The target was 2-iminobutanoate/2-iminopropanoate deaminase from Sordariomyceta.

Target sequence: MATPVFSKEATVPIGPYSQGFKTIPSTPLVWVSGQIHAGISGNLIEGTIAEQTAACLKNLVAVLTAAGSSLEKVFKVTIFLADMSYFAEMNTEYAKWFVWERNMPVRSCVAVKQLPKGARVETEAVAQG

Starting minibinder: GNKQRMRVIEKPKGKSFKEAAEDLKKEYAKEFAKKGIRLKGQVVDEPNMQAWLFENDDYVVVLIVYLLSDGELAVFVNTFELPN

In silico complex, binder last:
């Protein structure tokens, strides 16, 4: 399992993430492609940013499960937003999914010009197998 | 290890976001003081986000208050254990 890293000489996190993780060698990695808030039909889930974040994370869990992994084994997440004004609401939902007392994944969150199908949120992850 | 607490609350009527966030900071500062964790400073001061850094020899705590689009407040208490 990855262990968190903290340095007082770096910027403190302003969201539900760790500054760094140190992974244990010899375990396979699971690399999950970005998941937008689309259902099985391929149509976007409409609703609040929180609901759309949940839909992205539901898809992420489905892929992790198919690979024999889980959210608990995720150590890196990347969040793409259509607008940084979604940051707070995305974080409130995200924090319901990543509740482990010992570890929060490292994370980048950026605003992008456009996401596939006009999505507002996209999530990608790397996990241990 | 590291810990995260999060809750969503209604903003008190008659208070601005910044006033409500300051009240929360004072409330949490009392809780942290019981553990010897003291305010170091403000790290975010934005119209929709306020954040403060607290620490002692063992822990860094970041208190974050977000103003959500529906007018509620999201409150995060993120605790990071310092290395020995």
């Amino acid at each position: 399992m990855a262990t968190p890293v903290f340095s007082k000489e770096a910027t403190v996190p302003i969201g539900p993430y760790s500054q760094g993780f140190k992974t244990i060698p010899s375990t396979p990695l699971v690399w999950v492609s970005g998941q937008i808030h689309a259902g099985i039909s391929g149509n976007l889930i409409e609703g609040t940013i929180a609901e759309q974040t949940a839909a992205c994370l539901k898809n992420l869990v489905a892929v992790l499960t198919a690979a024999g992994s889980s959210l608990e084994k995720v150590f890196k997440v990347t969040i793409f937003l259509a607008d940084m004004s979604y940051f707070a609401e995305m974080n409130t939902e995200y924090a319901k999914w990543f509740v482990w007392e010992r570890n929060m994944p490292v994370r980048s969150c950026v605003a992008v010009k456009q996401l596939p199908k006009g999505a507002r949120v996209e999530t990608e992850a790397v996990a241990q197998g | 290890g590291n810990k995260q607490r999060m809750r969503v609350i209604e903003k008190p009527k008659g208070k601005s976001f910044k006033e409500a966030a300051e009240d929360l900071k004072k409330e949490y500062a009392k809780e942290f003081a019981k553990k010897g964790i003291r305010l170091k400073g403000q790290v975010v001061d934005e119209p929709n986000m306020q954040a403060w850094l607290f620490e002692n020899d063992d822990y860094v705590v970041v208190l974050i208050v977000y103003l959500l689009s529906d007018g509620e407040l999201a409150v995060f208490v993120n605790t990071f254990e310092l290395p020995n």

However plausible, the structures and binding effects described here were computed, and none was measured.

The binder mutations p.Lys3Pro + p.Leu53Met + p.Glu55Leu + p.Phe80Ile were a probable impairment to binding. Leu55 could not keep the glutamate's salt bridge to target Lys8. Ile80 still met target Phe6 and Pro13 but fell short of Met104. Met53 preserved the contact with target Val12, while Pro3 had no lasting partner. Lost charge pairing and reduced nonpolar contact were both plausible causes, but neither was isolated. The starting design remained the parent.

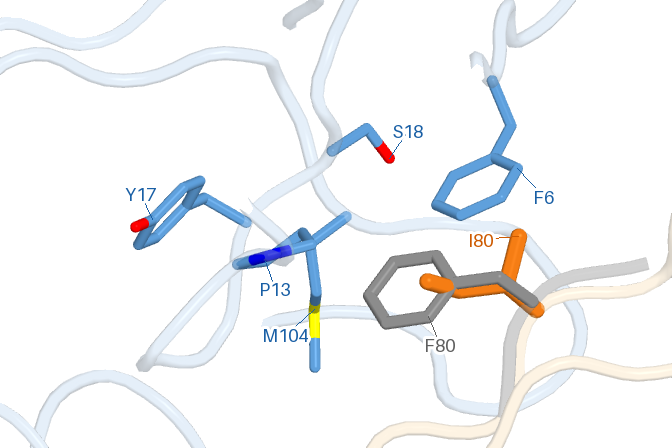
Binder p.Phe80Ile near target Phe6, Pro13 and Met104, with the old side chain gray, the new one orange and target residues blue. Dashes in these pictures mark polar contacts in a single prediction; only those that persist from model to model count as bonds in the text.

With p.Phe76Tyr, the binder was predicted to hold the target less tightly. Phe76, on the binder's fifth strand, had rested against target Pro16 and the helical residues Asn91, Thr92 and Ala95. Tyrosine formed hydrogen bonds to the backbone of Asn91 and Thr92 but gave up the packing against Thr92 and Ala95. The added hydroxyl apparently cost more in fit than it returned in bonding.

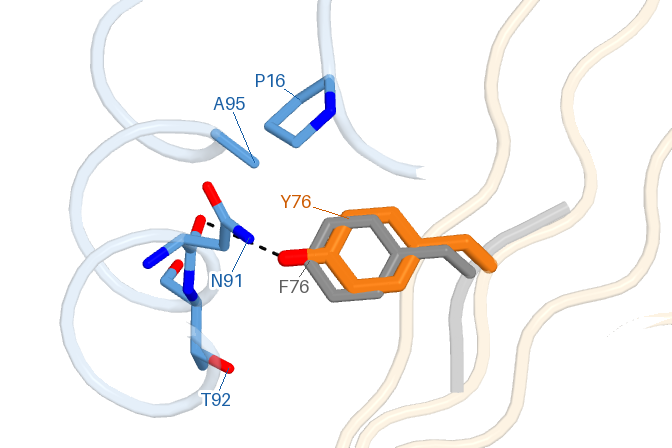
Binder p.Phe76Tyr beside target Pro16, Asn91, Thr92 and Ala95.

The p.Val8Glu mutant brought neither gain nor loss in predicted binding and was not retained. Val8, on the first strand, had only grazed target Thr92, whereas glutamate formed a salt bridge with target Lys96. Ion pairs compete with water, which may explain why this one added nothing.

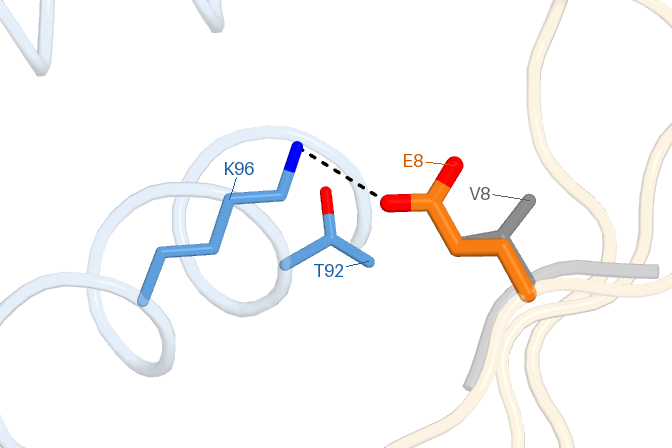
Binder p.Val8Glu with target Thr92 and Lys96.

For p.Lys3Tyr + p.Ile9Val + p.Lys13Ala + p.Tyr66Phe, computed binding was lower. Binder positions 3, 9 and 13 had little or no contact before or after. On the fourth strand, Phe66 stayed against target Phe87 and Ala88 but lacked the hydroxyl that had bonded to Asn91 and the Ile14 backbone. Binder Leu68 also left target Thr92. The decline could not be assigned to any one mutation.

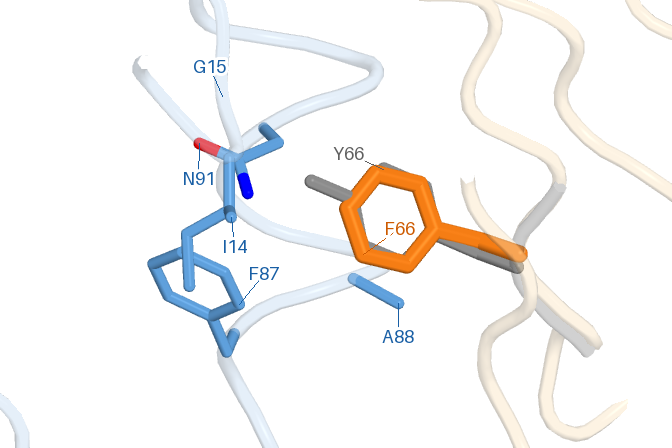
Binder p.Tyr66Phe among target Ile14, Phe87, Ala88 and Asn91.

The mutation p.Phe76Glu probably impaired binding. Glutamate touched target Gly15 and abandoned all of the ring's packing against Pro16, Asn91, Thr92 and Ala95. New contacts elsewhere, including a hydrogen bond from binder Ser69 to target Glu89, did not compensate. Like the tyrosine mutant, this suggested a site suited to a wholly nonpolar side chain.

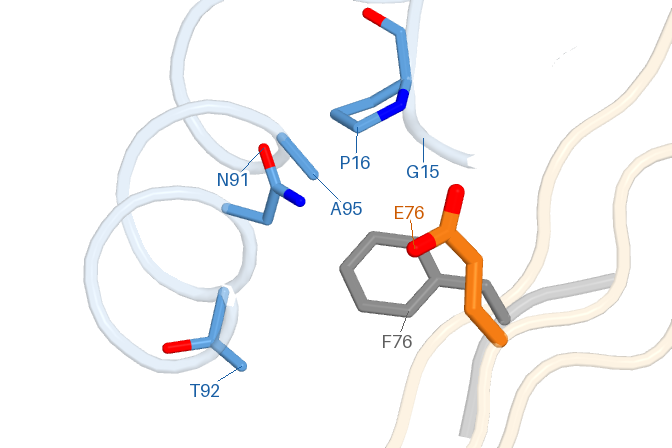
Binder p.Phe76Glu near target Gly15, Pro16, Asn91, Thr92 and Ala95.

With p.Gln4Gly, the modelled binder appeared to bind more tightly, and this mutant became the parent. Gln4, on the first strand, had lain against target Pro16, Ala95 and Met104 and bonded to the Phe98 backbone. Glycine surrendered all of this and merely brushed target Trp100, but binder Asn78 and Phe80 now engaged that tryptophan. Removing the side chain seemed to make room for the large indole ring.

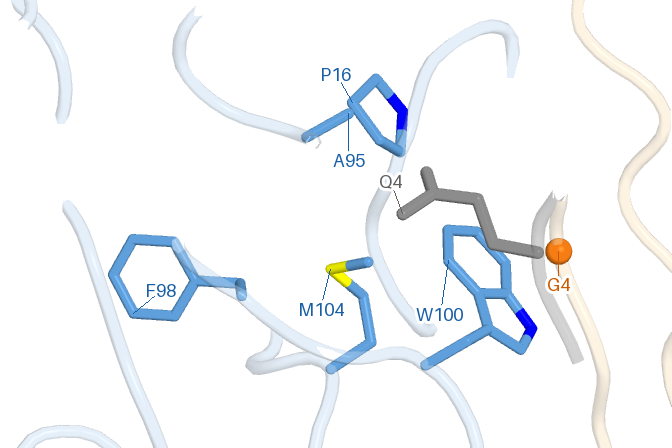
Binder p.Gln4Gly with target Pro16, Ala95, Phe98, Trp100 and Met104.

The p.Glu55Asp mutant was expected to bind no better and no worse, so the parent stood. The shorter acid, on the third strand, kept the salt bridge to target Lys8. The flexible lysine could presumably accommodate either length.

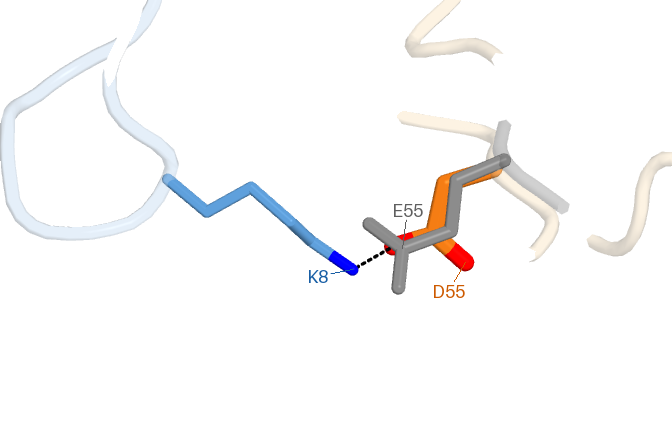
Binder p.Glu55Asp opposite target Lys8.

For p.Gly4Val, predicted binding was lower. Valine restored contact with target Pro16 and Met104, but binder Asn78 and Phe80 both lost Trp100. Even a modest side chain here appeared to obstruct the more favorable arrangement around the tryptophan.

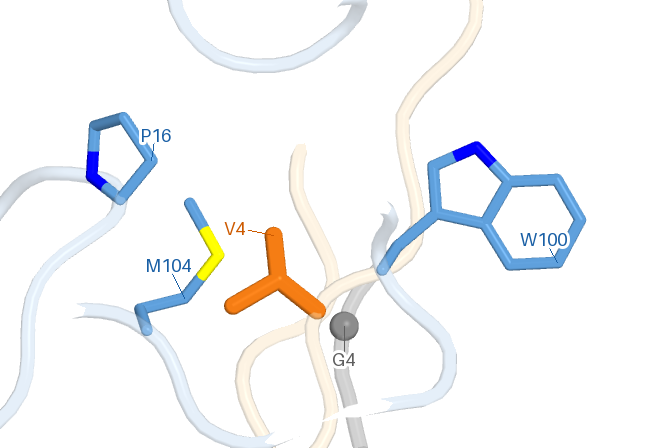
Binder p.Gly4Val near target Pro16, Trp100 and Met104.

The combination p.Asn2Phe + p.Lys3Ser + p.Val43Gln + p.Leu68His was a probable setback for binding. Near the binder's N-terminus, position 2 exchanged target Trp100 for Met104, and position 3 traded a backbone hydrogen bond to Trp100 for contact with Glu101. Binder Phe80 also lost the tryptophan, although Phe76 gained it. Polar Gln43 scarcely reached target Val12, while His68 added a hydrogen bond to target Thr92. Disturbance around Trp100 or Val12 could have been responsible.

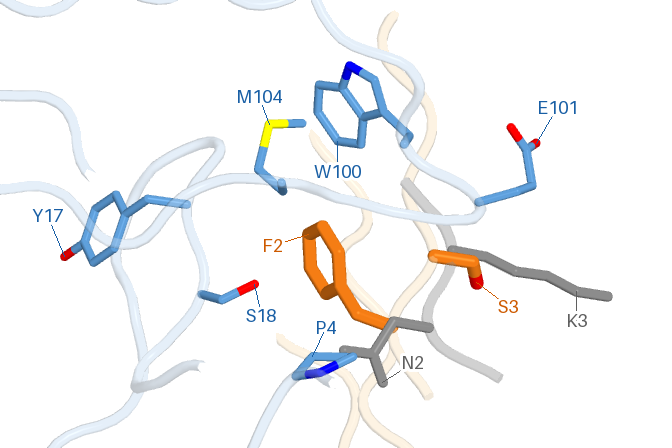
Binder p.Asn2Phe + p.Lys3Ser near target Trp100, Glu101 and Met104.

With p.Tyr66Ile + p.Leu68Ser + p.Asn78Thr + p.Leu82Phe, the binder was predicted to bind far less tightly. No reliable bound arrangement emerged, so the new contacts were unknown. In the parent, Tyr66 and Leu68 had covered the target helix around Ala88, Asn78 had engaged target Gly15 and Trp100, and Leu82 had met target Phe6 and Lys8. Altering so many supports together may have been more than the interface could absorb.

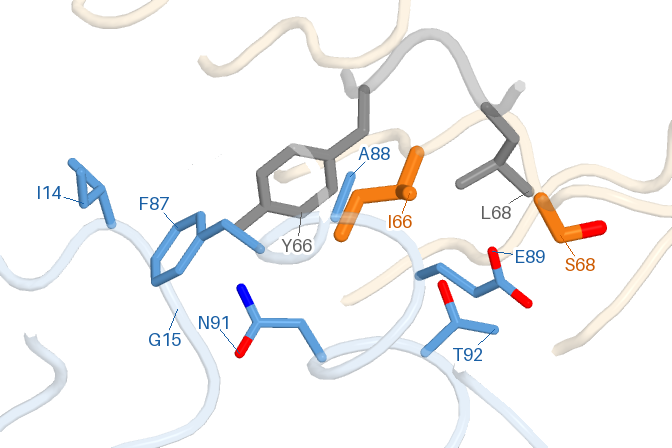
Binder p.Tyr66Ile + p.Leu68Ser with target Ile14, Phe87, Ala88, Asn91 and Thr92.

The p.Leu53Arg mutant was kept as the new parent, with better predicted binding. Leu53, on the third strand, had by then only skimmed target Val12. Arginine lay firmly against it, plausibly using the hydrocarbon part of its long side chain, and no salt bridge appeared. Binder Val44 gained target Ile14 and Tyr66 settled against Asn91, although Asn78 lost its hydrogen bond to the target's Gly15 backbone.

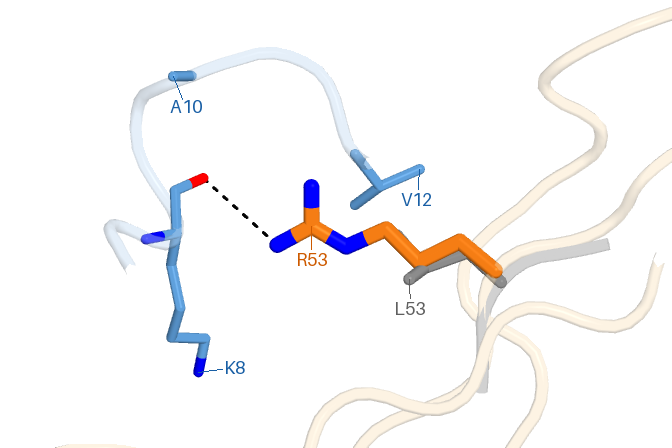
Binder p.Leu53Arg near target Lys8, Ala10 and Val12.

For p.Arg7Ile + p.Lys35Asp + p.Tyr66Phe + p.Ala74Ser, computed binding was higher, and all four mutations were carried forward. Binder positions 7 and 35 stayed clear of the target. Phe66 again shed the tyrosine's hydrogen bonds but remained against target Phe87, Ala88 and Asn91. On the fifth strand, Ser74 turned a faint contact with target Thr92 into close packing and a hydrogen bond, while binder Leu68 and Ser69 engaged target Glu89. These gains may have offset the missing hydroxyl, though no mutation could be credited alone. Having appeared in both a losing and a winning combination, Phe66 was of uncertain value by itself.

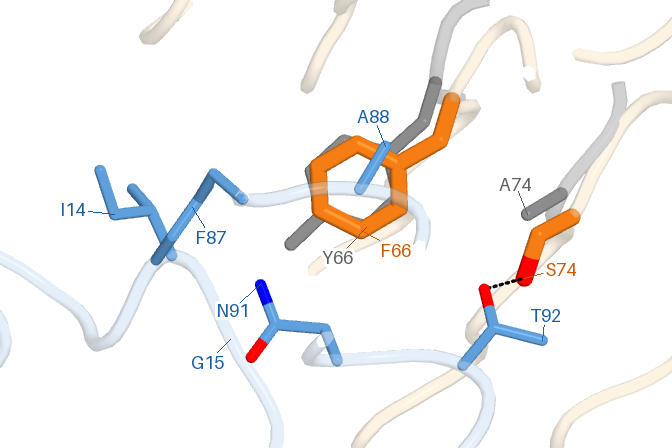
Binder p.Tyr66Phe + p.Ala74Ser with target Ile14, Phe87, Ala88, Asn91 and Thr92.

The mutation p.Asn2Trp was a probable impairment to binding. Tryptophan kept this binder loop's contact with target Trp100 and added Met104, but binder Asn78 lost Trp100. As with the earlier phenylalanine, a bulky ring here seemed to unsettle neighboring contacts.

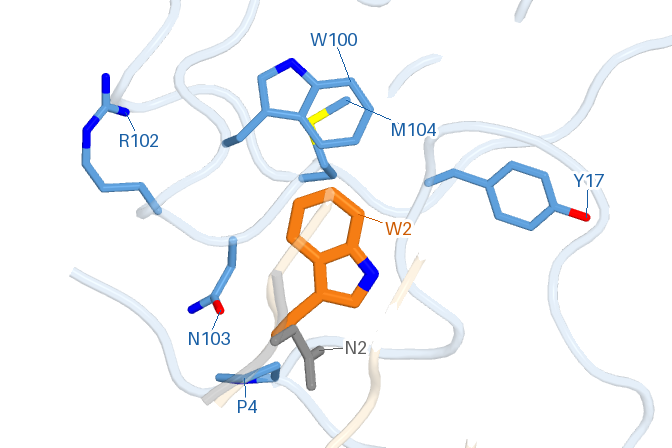
Binder p.Asn2Trp near target Trp100 and Met104.

With p.Phe76Tyr in the current parent, the binder was expected to bind less tightly. Tyrosine again bonded to the backbone of target Asn91 and Thr92 and lost Ala95. Binder Met49, Phe66 and Leu68 also lost target Phe87, Asn91 and Glu89, respectively, suggesting that the hydroxyl shifted the binder along the helix.

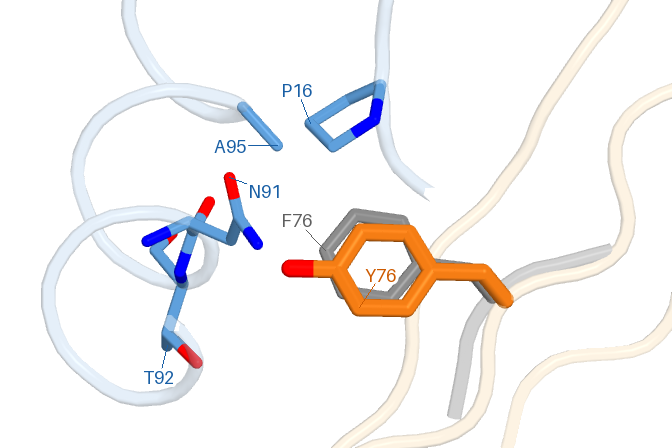
Binder p.Phe76Tyr against target Pro16, Asn91, Thr92 and Ala95.

The reversion p.Gly4Gln was dropped, as its predicted binding was worse. Glutamine bonded to the backbone of target Ala95 and Phe98 and touched Met104, yet binder Asn78 once more lost Trp100. This supported the inference that space at position 4 was worth more than a side chain's own contacts.

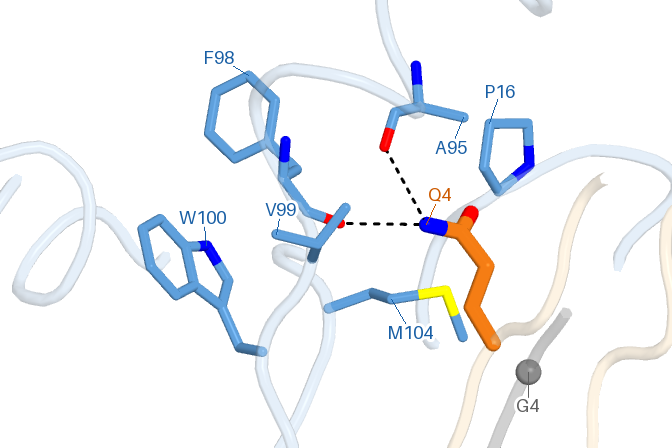
Binder p.Gly4Gln with target Ala95, Phe98, Trp100 and Met104.

For p.Val62Met, computed binding held steady, and the parent was unchanged. Methionine, on the fourth strand, kept the valine's contact with target Val12. Binder Val60 and Phe80 gained Val12, while Val43 lost it and Val44 lost target Ile14. The larger side chain seemed mainly to redistribute the nonpolar packing.

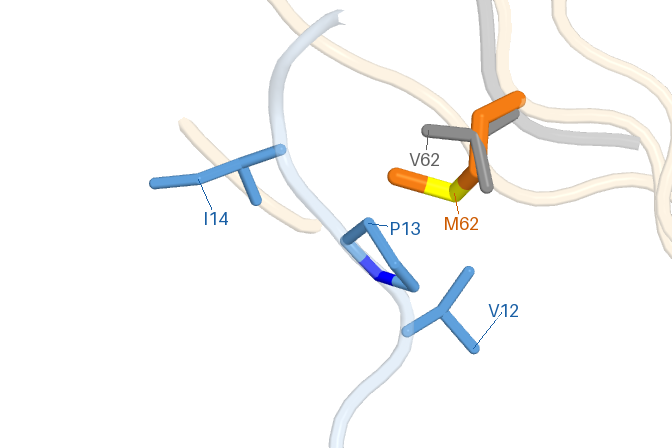
Binder p.Val62Met beside target Val12, Pro13 and Ile14.

The best design carried p.Gln4Gly + p.Arg7Ile + p.Lys35Asp + p.Leu53Arg + p.Tyr66Phe + p.Ala74Ser. It was predicted to bind far better than the starting design, through a confidently modelled interface.

Final minibinder: GNKGRMIVIEKPKGKSFKEAAEDLKKEYAKEFAKDGIRLKGQVVDEPNMQAWRFENDDYVVVLIVFLLSDGELSVFVNTFELPN

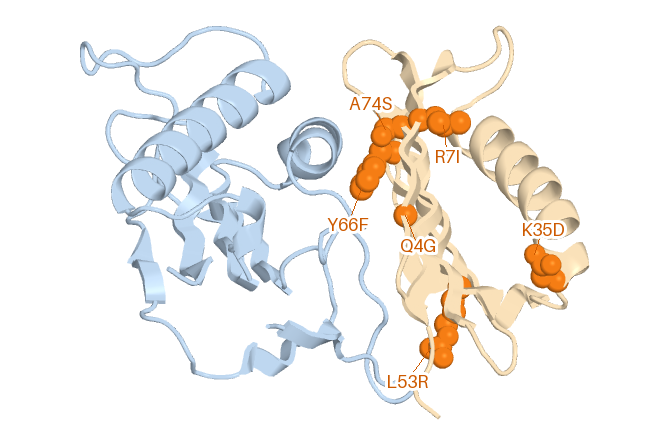
The final complex, with the target pale blue, the binder pale orange and side chains that differ from the start as orange spheres.

The predictions favored a largely nonpolar sheet laid across the target's N-terminal loop and the helix bearing Asn91. Target Val12 and Ile14 were covered by binder Val43, Val44, Met49, Val62, Ile64 and the long side chain of Arg53, while target Phe6 was met by binder Val60, Phe80 and Leu82. Against the helix, the models preferred phenylalanine at binder position 76, and the best design had an aromatic ring at 66, aliphatic side chains at 6 and 68, and serines at 69 and 74 bonding to target Glu89 and Thr92. Either acid at binder position 55 paired with target Lys8. Glycine at binder position 4 appeared to let Asn2, Asn78 and Phe80 gather around target Trp100.

The predictions disfavored side chains at binder position 4, bulky rings at 2, a hydroxyl or acid at 76, and simultaneous replacement of 66, 68, 78 and 82. Added hydrogen bonds brought no predicted benefit when they displaced the packing at target Trp100 or pulled the ring at binder position 76 away from target Ala95.